Q: The target is the cyanovirin-N homolog from Tuber borchii: MSYADSSRNAVLTNGGRTLRAECRNADGNWVTSELDLDTCIGNPNGFLGWGMQNFSHSSEDIKLEEGGRKLTCRPKTVDGGFRERQGIDLNRIQNVNGRLVFQ

The starting antibody Fv is: VH: EVQLVQSGAEVKKPGASVKVSCKASGYNITKYAHHWVRQAPGQGLEWIGGIILGFGATFYRRKFQGRVTMTADTSTSTVYMELSSLRSEDTAVYYCARQKKGSLAFAYWGQGTLVTVSS VL: DVQVTQSPSSLSASVGDRVTITCRSSESLLVWDGRNLLSWYLHKPGKAPQLLIYEGSNRASGVPDRFSGSGSGTDFTLTISSLQPEDFATYYCQQLQFAPWTFGQGTKVEIK

The predicted pose of the binder on its target:
């Protein structure tokens, strides 16, 4: 389950660190919501991981793919290089009554 | 030879702080991530958090957020963990560990530091 | 939090026995590039933990080939093909995809 099941027009803002989407609320209305992905995604050495922080500080070329269901980027490794494009499924971001939340 | 040598055992009172050191040899600490794991008596292993010097990043398990600080001193090749506002349930052996190159696994470990919190 | 559950919690075995320990994750540990972010460690009282297997199936450097890891996604297995005296220890799996990076509760392997 993903926010994308009940949201539209997902984009990244702020250099790729912020997810913005129009989320359908309980009344059936579309509400714009934002979530700072640096609060819930990190880069612990070339892997994108949930429950960590600040992935965007060590990643480049950040994109949404697959209709907003995947976040992809080139994450830095601790030994100084960048890995080829990696992704993380945004299945931990939910639409709770028109609001994007990390769960 | 990669080695992690930790500071000695500590006895603390509730409310105090402890700072455990982990001196690394045989590699450059700025090229690897380091983690801290603890084991309370009769319990399993618990990840506390980690530090990546090359990024200037730290990652803390939520239950320790606000009480734990991880730092390093590159001139002495030493990584530190400081845990404040100690409680009796913080009594544990604390381990530092270094990540494996090219993986997230914890390949090298210090010998452990017993921290005892008692009144 | 993502739970990883080991089975059994303890077992008794003799030198030469084949030992199998399972680790089940509440979430899939298979990531974008096809790796499984699951490690296995050996831990003896008074000693540091030792990495045995990383990414589900790869033996760490210096680990004897009697240790093997298998599985993918949510179900993983550590196998010791012929138990040796030095293998009596507690074994832990750890998932490394969802912080907090949780360990299994441990499996104690005891001499029969």
């Amino acid at each position: 389950m993903s926010y994308a099941d009940s949201s539209r027009n997902a984009v990244l803002t702020n250099g790729g660190r912020t997810l913005r989407a129009e989320c359908r609320n309980a009344d059936g209305n579309w509400v714009t919501s934002e979530l700072d992905l640096d609060t819930c995604i990190g880069n612990p050495n070339g892997f994108l991981g949930w429950g960590m922080q600040n992935f965007s500080h060590s990643s480049e070329d950040i994109k949404l793919e697959e209709g907003g269901r995947k976040l992809t980027c080139r994450p830095k490794t601790v030994d100084g290089g960048f890995r080829e494009r990696q992704g993380i499924d945004l299945n931990r971001i939910q639409n709770v009554n028109g609001r994007l939340v990390f769960q | 030879e990669v080695q992690l040598v930790q500071s000695g055992a500590e006895v603390k009172k509730p409310g105090a702080s402890v700072k455990v050191s982990c001196k690394a040899s045989g590699y450059n600490i700025t090229k690897y991530a380091h983690h801290w794991v603890r084991q309370a008596p009769g319990q399993g292993l618990e990840w506390i958090g980690g530090i990546i010097l090359g990024f200037g990043a730290t990652f803390y398990r939520r239950k320790f957020q606000g009480r734990v600080t991880m730092t390093a001193d590159t001139s002495t090749s030493t990584v530190y963990m400081e845990l404040s506002s100690l409680r009796s349930e913080d009594t544990a052996v604390y381990y530092c560990a270094r990540q494996k190159k090219g993986s997230l696994a914890f390949a090298y470990w210090g010998q452990g530091t017993l921290v005892t919190v008692s009144s | 939090d993502v739970q990883v559950t080991q089975s059994p919690s303890s077992l008794s075995a003799s030198v030469g026995d084949r030992v199998t320990i399972t680790c089940r994750s509440s979430e899939s540990l298979l990531v974008w590039d096809g790796r499984n972010l699951l490690s296995w460690y050996l831990h003896k009282p008074g000693k540091a933990p030792q990495l045995l297997i990383y990414e589900g199936s790869n033996r760490a450097s210096g680990v004897p080939d009697r240790f093997s890891g298998s599985g993918s996604g949510t179900d993983f297995t550590l196998t010791i093909s012929s138990l040796q005296p030095e293998d009596f220890a507690t074994y832990y799996c750890q998932q490394l995809q969802f912080a907090p990076w949780t360990f299994g509760q441990g499996t104690k392997v005891e001499i029969k």

Where do they meet?

A: Mostly on target loops. H: and L: mark the heavy and light chains, each numbered sequentially, and target residues have no prefix. H:Ile52 and H:Phe55 lie against Val78, H:Leu104 and L:Leu37 against Phe47, and L:Trp101 against Pro44 and Met52. CDR-L3 forms backbone hydrogen bonds with Trp50. All structures and outcomes here are computed, not measured.

Q: Which binds more tightly, the L:R35Y mutant or the starting design?

A: The mutant, slightly, in the prediction, so it becomes the template, the best design so far. In CDR-L1, L:Arg35 touches Phe47 but sits near the positive Arg83. Tyrosine keeps the packing and probably relieves that repulsion. Elsewhere, H:Lys31 reaches Asp79, and Arg83 trades its salt bridge with L:Asp33 for a hydrogen bond to the H:Gly102 backbone.

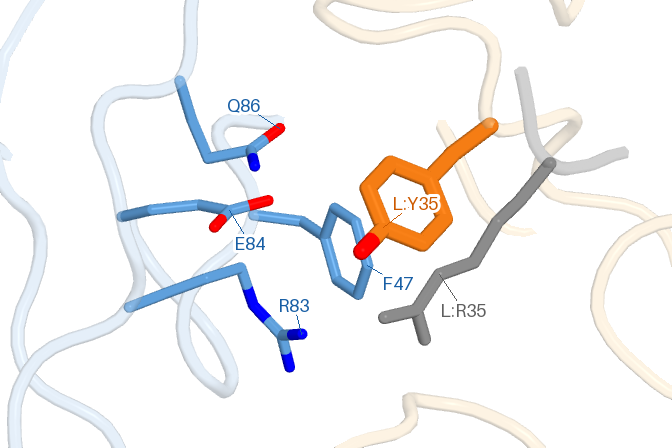
L:R35Y beside Phe47 and Arg83, with the old side chain gray, the new one orange and target residues blue. Here and below, any dashes link polar atoms that lie close in one sampled model; the text goes by what most predictions agree on, which may be fewer bonds.

Q: Is L:Q97F a favourable change?

A: Yes, it is predicted to be favourable, and it joins the template. This CDR-L3 glutamine holds Trp50 only through its backbone. Phenylalanine keeps that bond and adds packing against Gly49, Trp50 and Ile88, a largely nonpolar patch that plausibly suits a ring better than an amide.

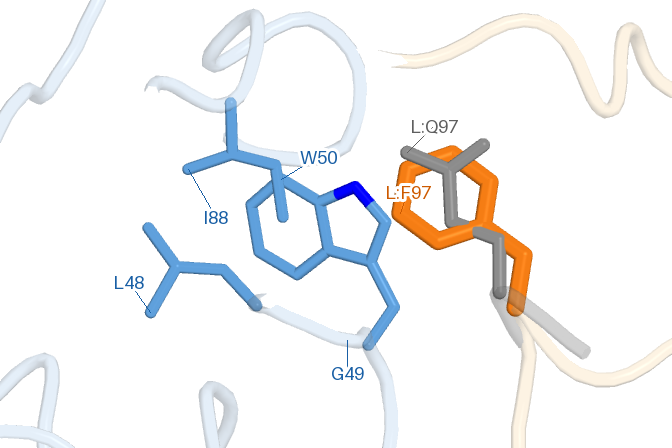
L:Q97F with Leu48, Gly49, Trp50 and Ile88.

Q: How would you describe the impact of H:G102Y?

A: Slightly positive, as modelled, and the mutation is carried forward. Glycine in CDR-H3 only grazes Asn45, Phe47 and Arg83. Tyrosine rests against Thr77 and Asp79 and hydrogen-bonds to Asp79, while its backbone bonds to Arg83. Any of these may contribute.

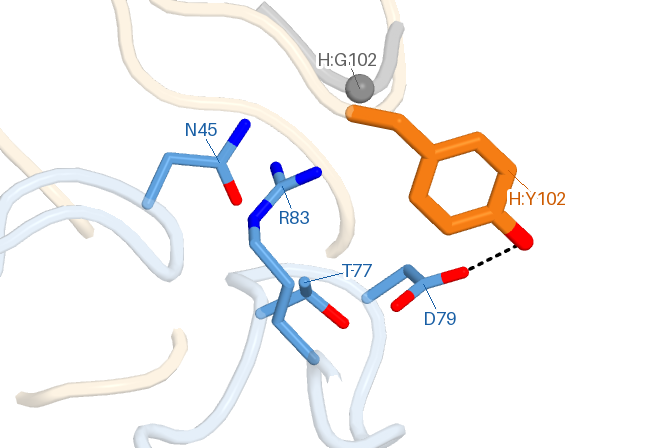
H:G102Y with Thr77, Asp79 and Arg83.

Q: True or false: H:Y102N would outperform the template.

A: False, the two are predicted to tie, and tyrosine stays. Asparagine keeps the backbone bond to Arg83 but loses the Thr77 and Asp79 contacts, suggesting those are dispensable.

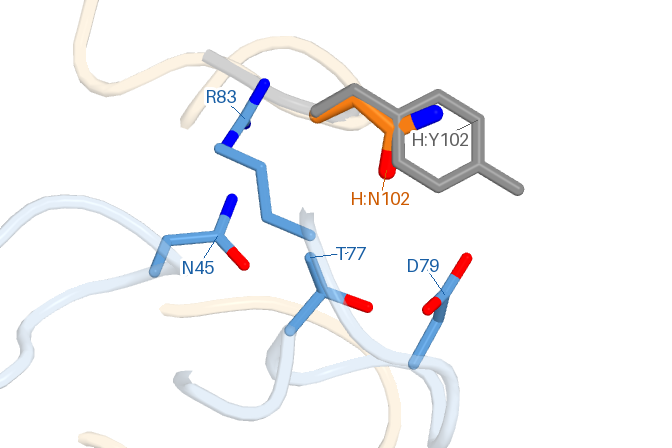
H:Y102N with Thr77, Asp79 and Arg83.

Q: How does L:E27P affect the favourability of binding?

A: It is essentially unaffected in the model, so the template stands. The CDR-L1 glutamate forms a salt bridge with Arg92, which proline hardly reaches. That bridge may be worth little, or new contacts, including a hydrogen bond from L:Tyr35 to Glu84, may compensate.

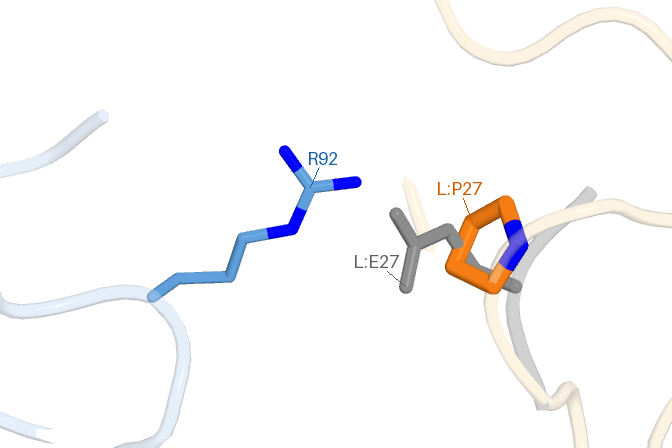
L:E27P beside Arg92.

Q: Compare L:L37F with the template: which binds more tightly?

A: The template does, by prediction. Both side chains touch Phe47 from CDR-L1, and the mutant even gains a salt bridge between H:Lys101 and Asp79, so the contacts don't explain the loss. The larger ring may fit less comfortably.

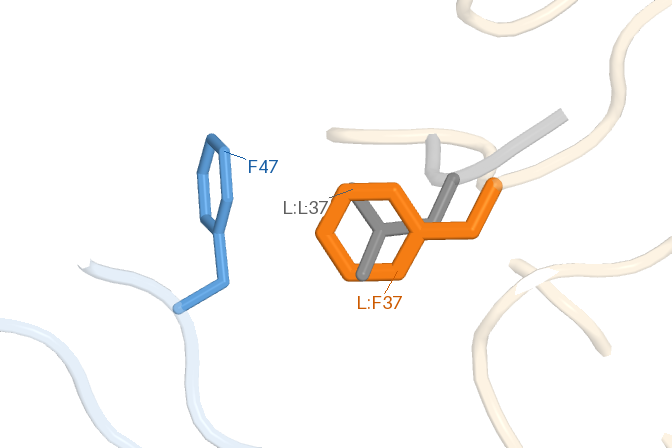
L:L37F beside Phe47.

Q: Could you say whether H:Q99T is favourable?

A: It is predicted to be neutral and is left out. This CDR-H3 glutamine only brushes Pro44 and Asn45, and threonine makes no lasting contact. H:Tyr102's packing and the Arg92 salt bridge also lapse, without apparent cost.

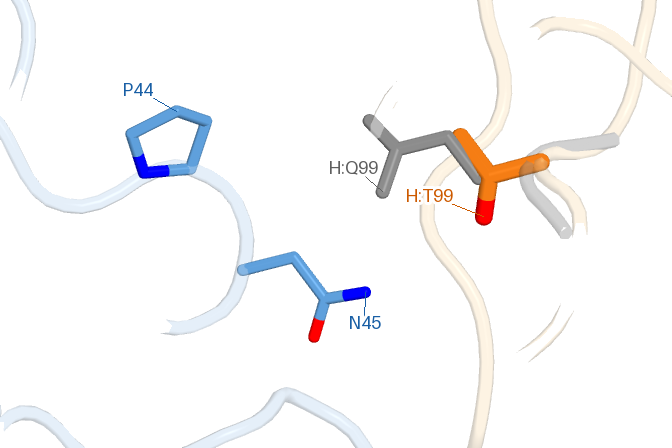
H:Q99T with Pro44 and Asn45.

Q: What impact does H:G54A have?

A: A negligible one, as computed, so glycine remains. Alanine's methyl group reaches Val78 from CDR-H2, where glycine has no stable contact, while H:Tyr102 loses touch with Thr77. An added contact need not bring a net gain.

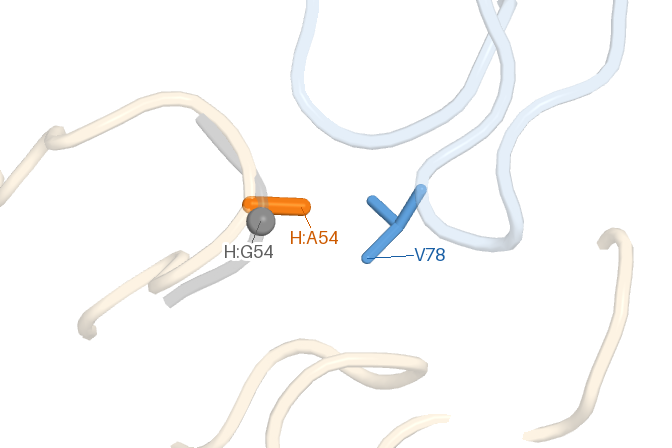
H:G54A beside Val78.

Q: True or false: H:F55L would beat the template.

A: False, it is expected to underperform. The CDR-H2 phenylalanine spans Asn43, Ser58, Lys76, Thr77 and Val78. Leucine retains only Lys76 and Val78, and H:Lys31 lets go of Asp79. A branched side chain probably cannot cover this surface as a flat ring does.

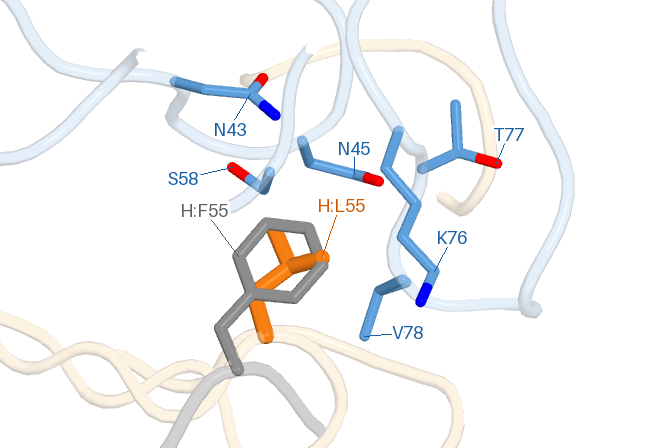
H:F55L with Asn43, Ser58, Lys76, Thr77 and Val78.

Q: What does H:Y102S do to the favourability of binding?

A: It goes down in the prediction. Serine keeps the backbone bond to Arg83 and gives up Thr77 and Asp79. Asparagine gives up the same contacts without penalty, so their loss alone doesn't account for this.

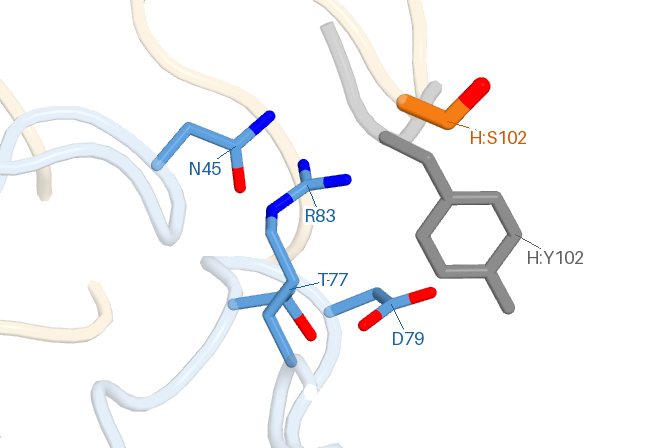
H:Y102S with Thr77, Asp79 and Arg83.

Q: Which binds more tightly, H:L104N or the template?

A: Neither; they look equivalent in the model, and leucine stays. It lies against Pro44, Asn45 and Phe47 from CDR-H3, whereas asparagine merely skims them. Other residues may compensate, as L:Val31 meets Phe47 and the H:Lys100 backbone bonds to Asn45.

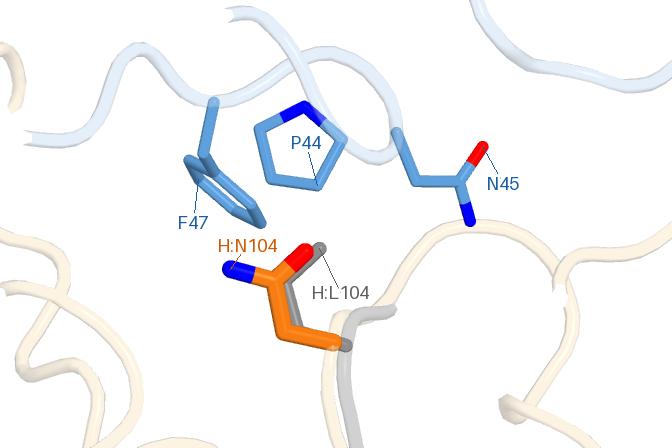
H:L104N with Pro44, Asn45 and Phe47.

Q: Is L:W32Q favourable for binding?

A: It is predicted to be neither favourable nor harmful, and is not adopted. The CDR-L1 tryptophan covers Lys70, Thr72, Gln86 and Gly87 on the target's strands. Glutamine still touches Gln86 and Gly87 and hydrogen-bonds to Lys70, so this fairly polar surface seems to accept either chemistry.

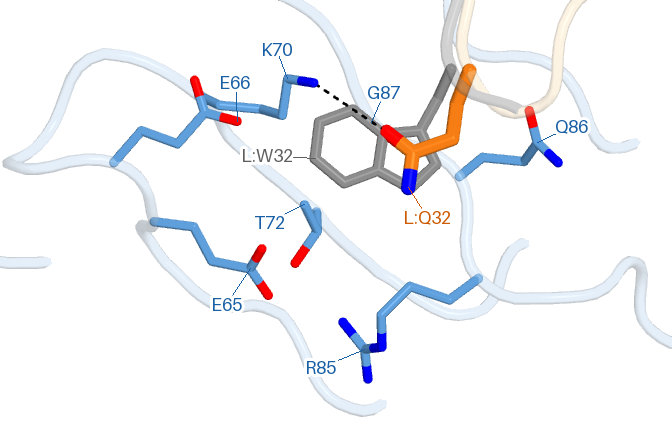
L:W32Q with Lys70, Thr72, Gln86 and Gly87.

Q: How would you describe the effect of H:Y102D?

A: Negative, according to the prediction. Aspartate loses tyrosine's contacts, including the backbone bond to Arg83, and puts a negative charge near Asp79. Repulsion is a likely contributor, and a restored salt bridge between L:Asp33 and Arg83 does not rescue the mutant.

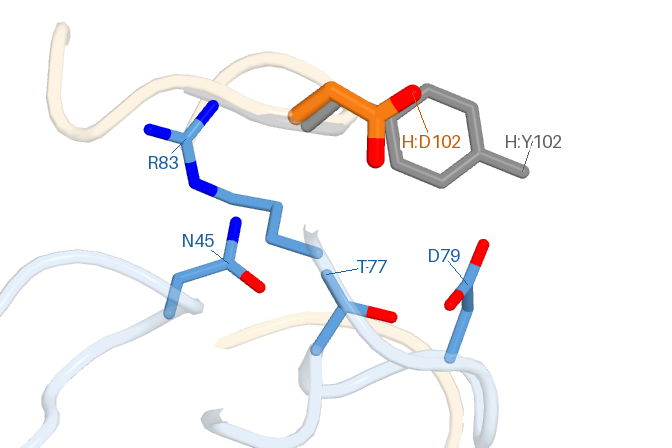
H:Y102D with Thr77, Asp79 and Arg83.

Q: True or false: L:F98W would outperform the template.

A: False, its predicted binding is weaker. Tryptophan keeps this CDR-L3 position's contacts with Trp50 and Arg92 and also reaches the target's Phe102. H:Tyr102 loses its packing, but that also happens in a neutral mutant, so the cause is unclear.

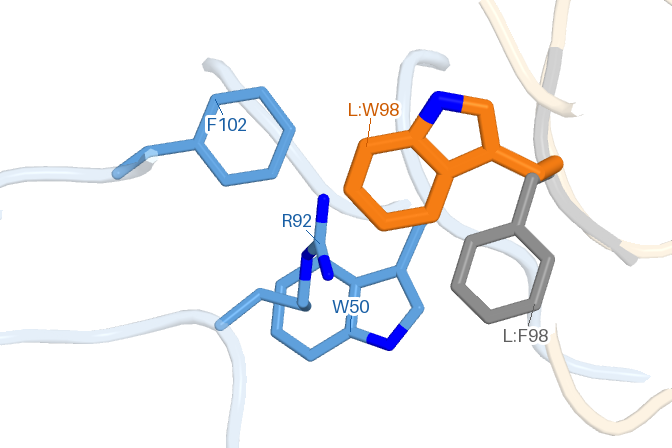
L:F98W with the target's Trp50, Arg92 and Phe102.

Q: How is binding affected by H:F55Y?

A: Predicted binding is about the same, and phenylalanine is retained. Tyrosine no longer leans on Lys76 or Thr77, but keeps Ser58 and Val78 and hydrogen-bonds to the Asn43 backbone. Set beside leucine, this suggests that a ring reaching Asn43 and Ser58 matters.

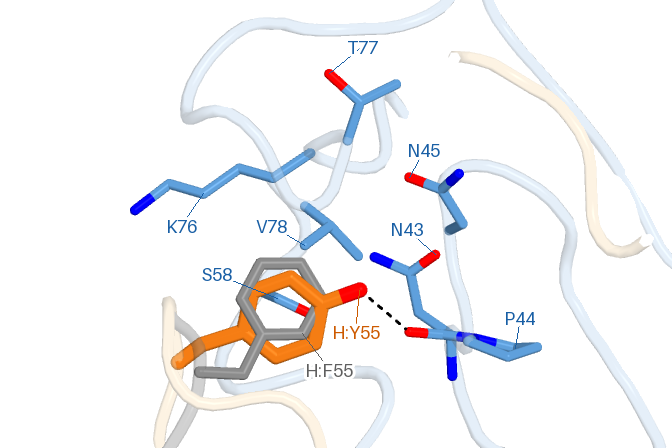
H:F55Y with Asn43, Ser58 and Val78.

Q: Between H:Y102E and the template, which binds more tightly?

A: The template, by a slight computed margin. Glutamate loses the Thr77 and Asp79 contacts but, unlike aspartate, keeps the backbone bond to Arg83 and shows no close charge conflict with Asp79. That may be why it costs less.

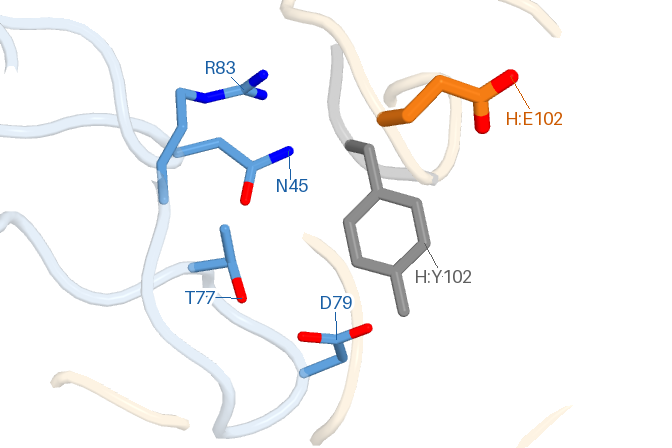
H:Y102E with Thr77, Asp79 and Arg83.

Q: Which design comes out best overall?

A: L:R35Y+L:Q97F+H:G102Y, which is predicted to bind far better than the starting design, with a confidently modelled interface. Its sequence is: VH: EVQLVQSGAEVKKPGASVKVSCKASGYNITKYAHHWVRQAPGQGLEWIGGIILGFGATFYRRKFQGRVTMTADTSTSTVYMELSSLRSEDTAVYYCARQKKYSLAFAYWGQGTLVTVSS VL: DVQVTQSPSSLSASVGDRVTITCRSSESLLVWDGYNLLSWYLHKPGKAPQLLIYEGSNRASGVPDRFSGSGSGTDFTLTISSLQPEDFATYYCQQLFFAPWTFGQGTKVEIK

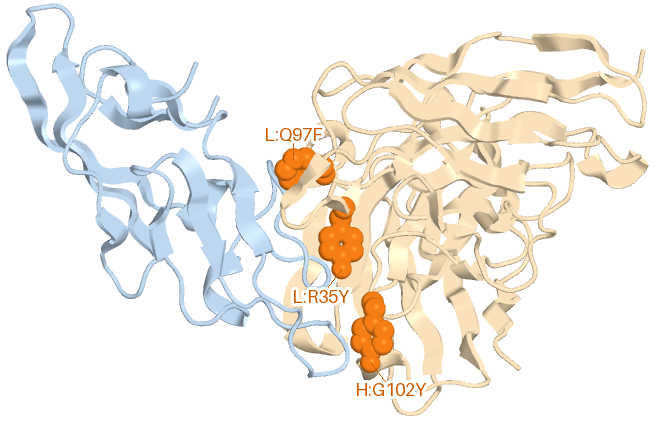
The whole final complex, with the target pale blue, the binder pale orange and the side chains of L:R35Y+L:Q97F+H:G102Y as orange spheres.

Q: What does this target want from a binder?

A: The predictions favour nonpolar packing along the loop from Pro44 to Met52, together with backbone hydrogen bonds from L:Phe97 and L:Ala99 to Trp50. The clearest gain comes from the ring of L:Phe97 against Gly49, Trp50 and Ile88. Around Phe47, they favour the uncharged L:Tyr35 and the compact L:Leu37. H:Ile52 and L:Trp101 also line this loop, though neither is varied.

On the heavy chain, they favour phenylalanine or tyrosine at H:55, and tyrosine or asparagine at H:102. Positions L:27, L:32, H:54, H:99 and H:104 each tolerate the substitution tried.

They count against leucine at H:55, serine or an acidic residue at H:102 and, mildly, arginine at L:35 beside Arg83. They also disfavour enlarging L:Leu37 to phenylalanine or L:Phe98 to tryptophan, even though both mutants gain contacts.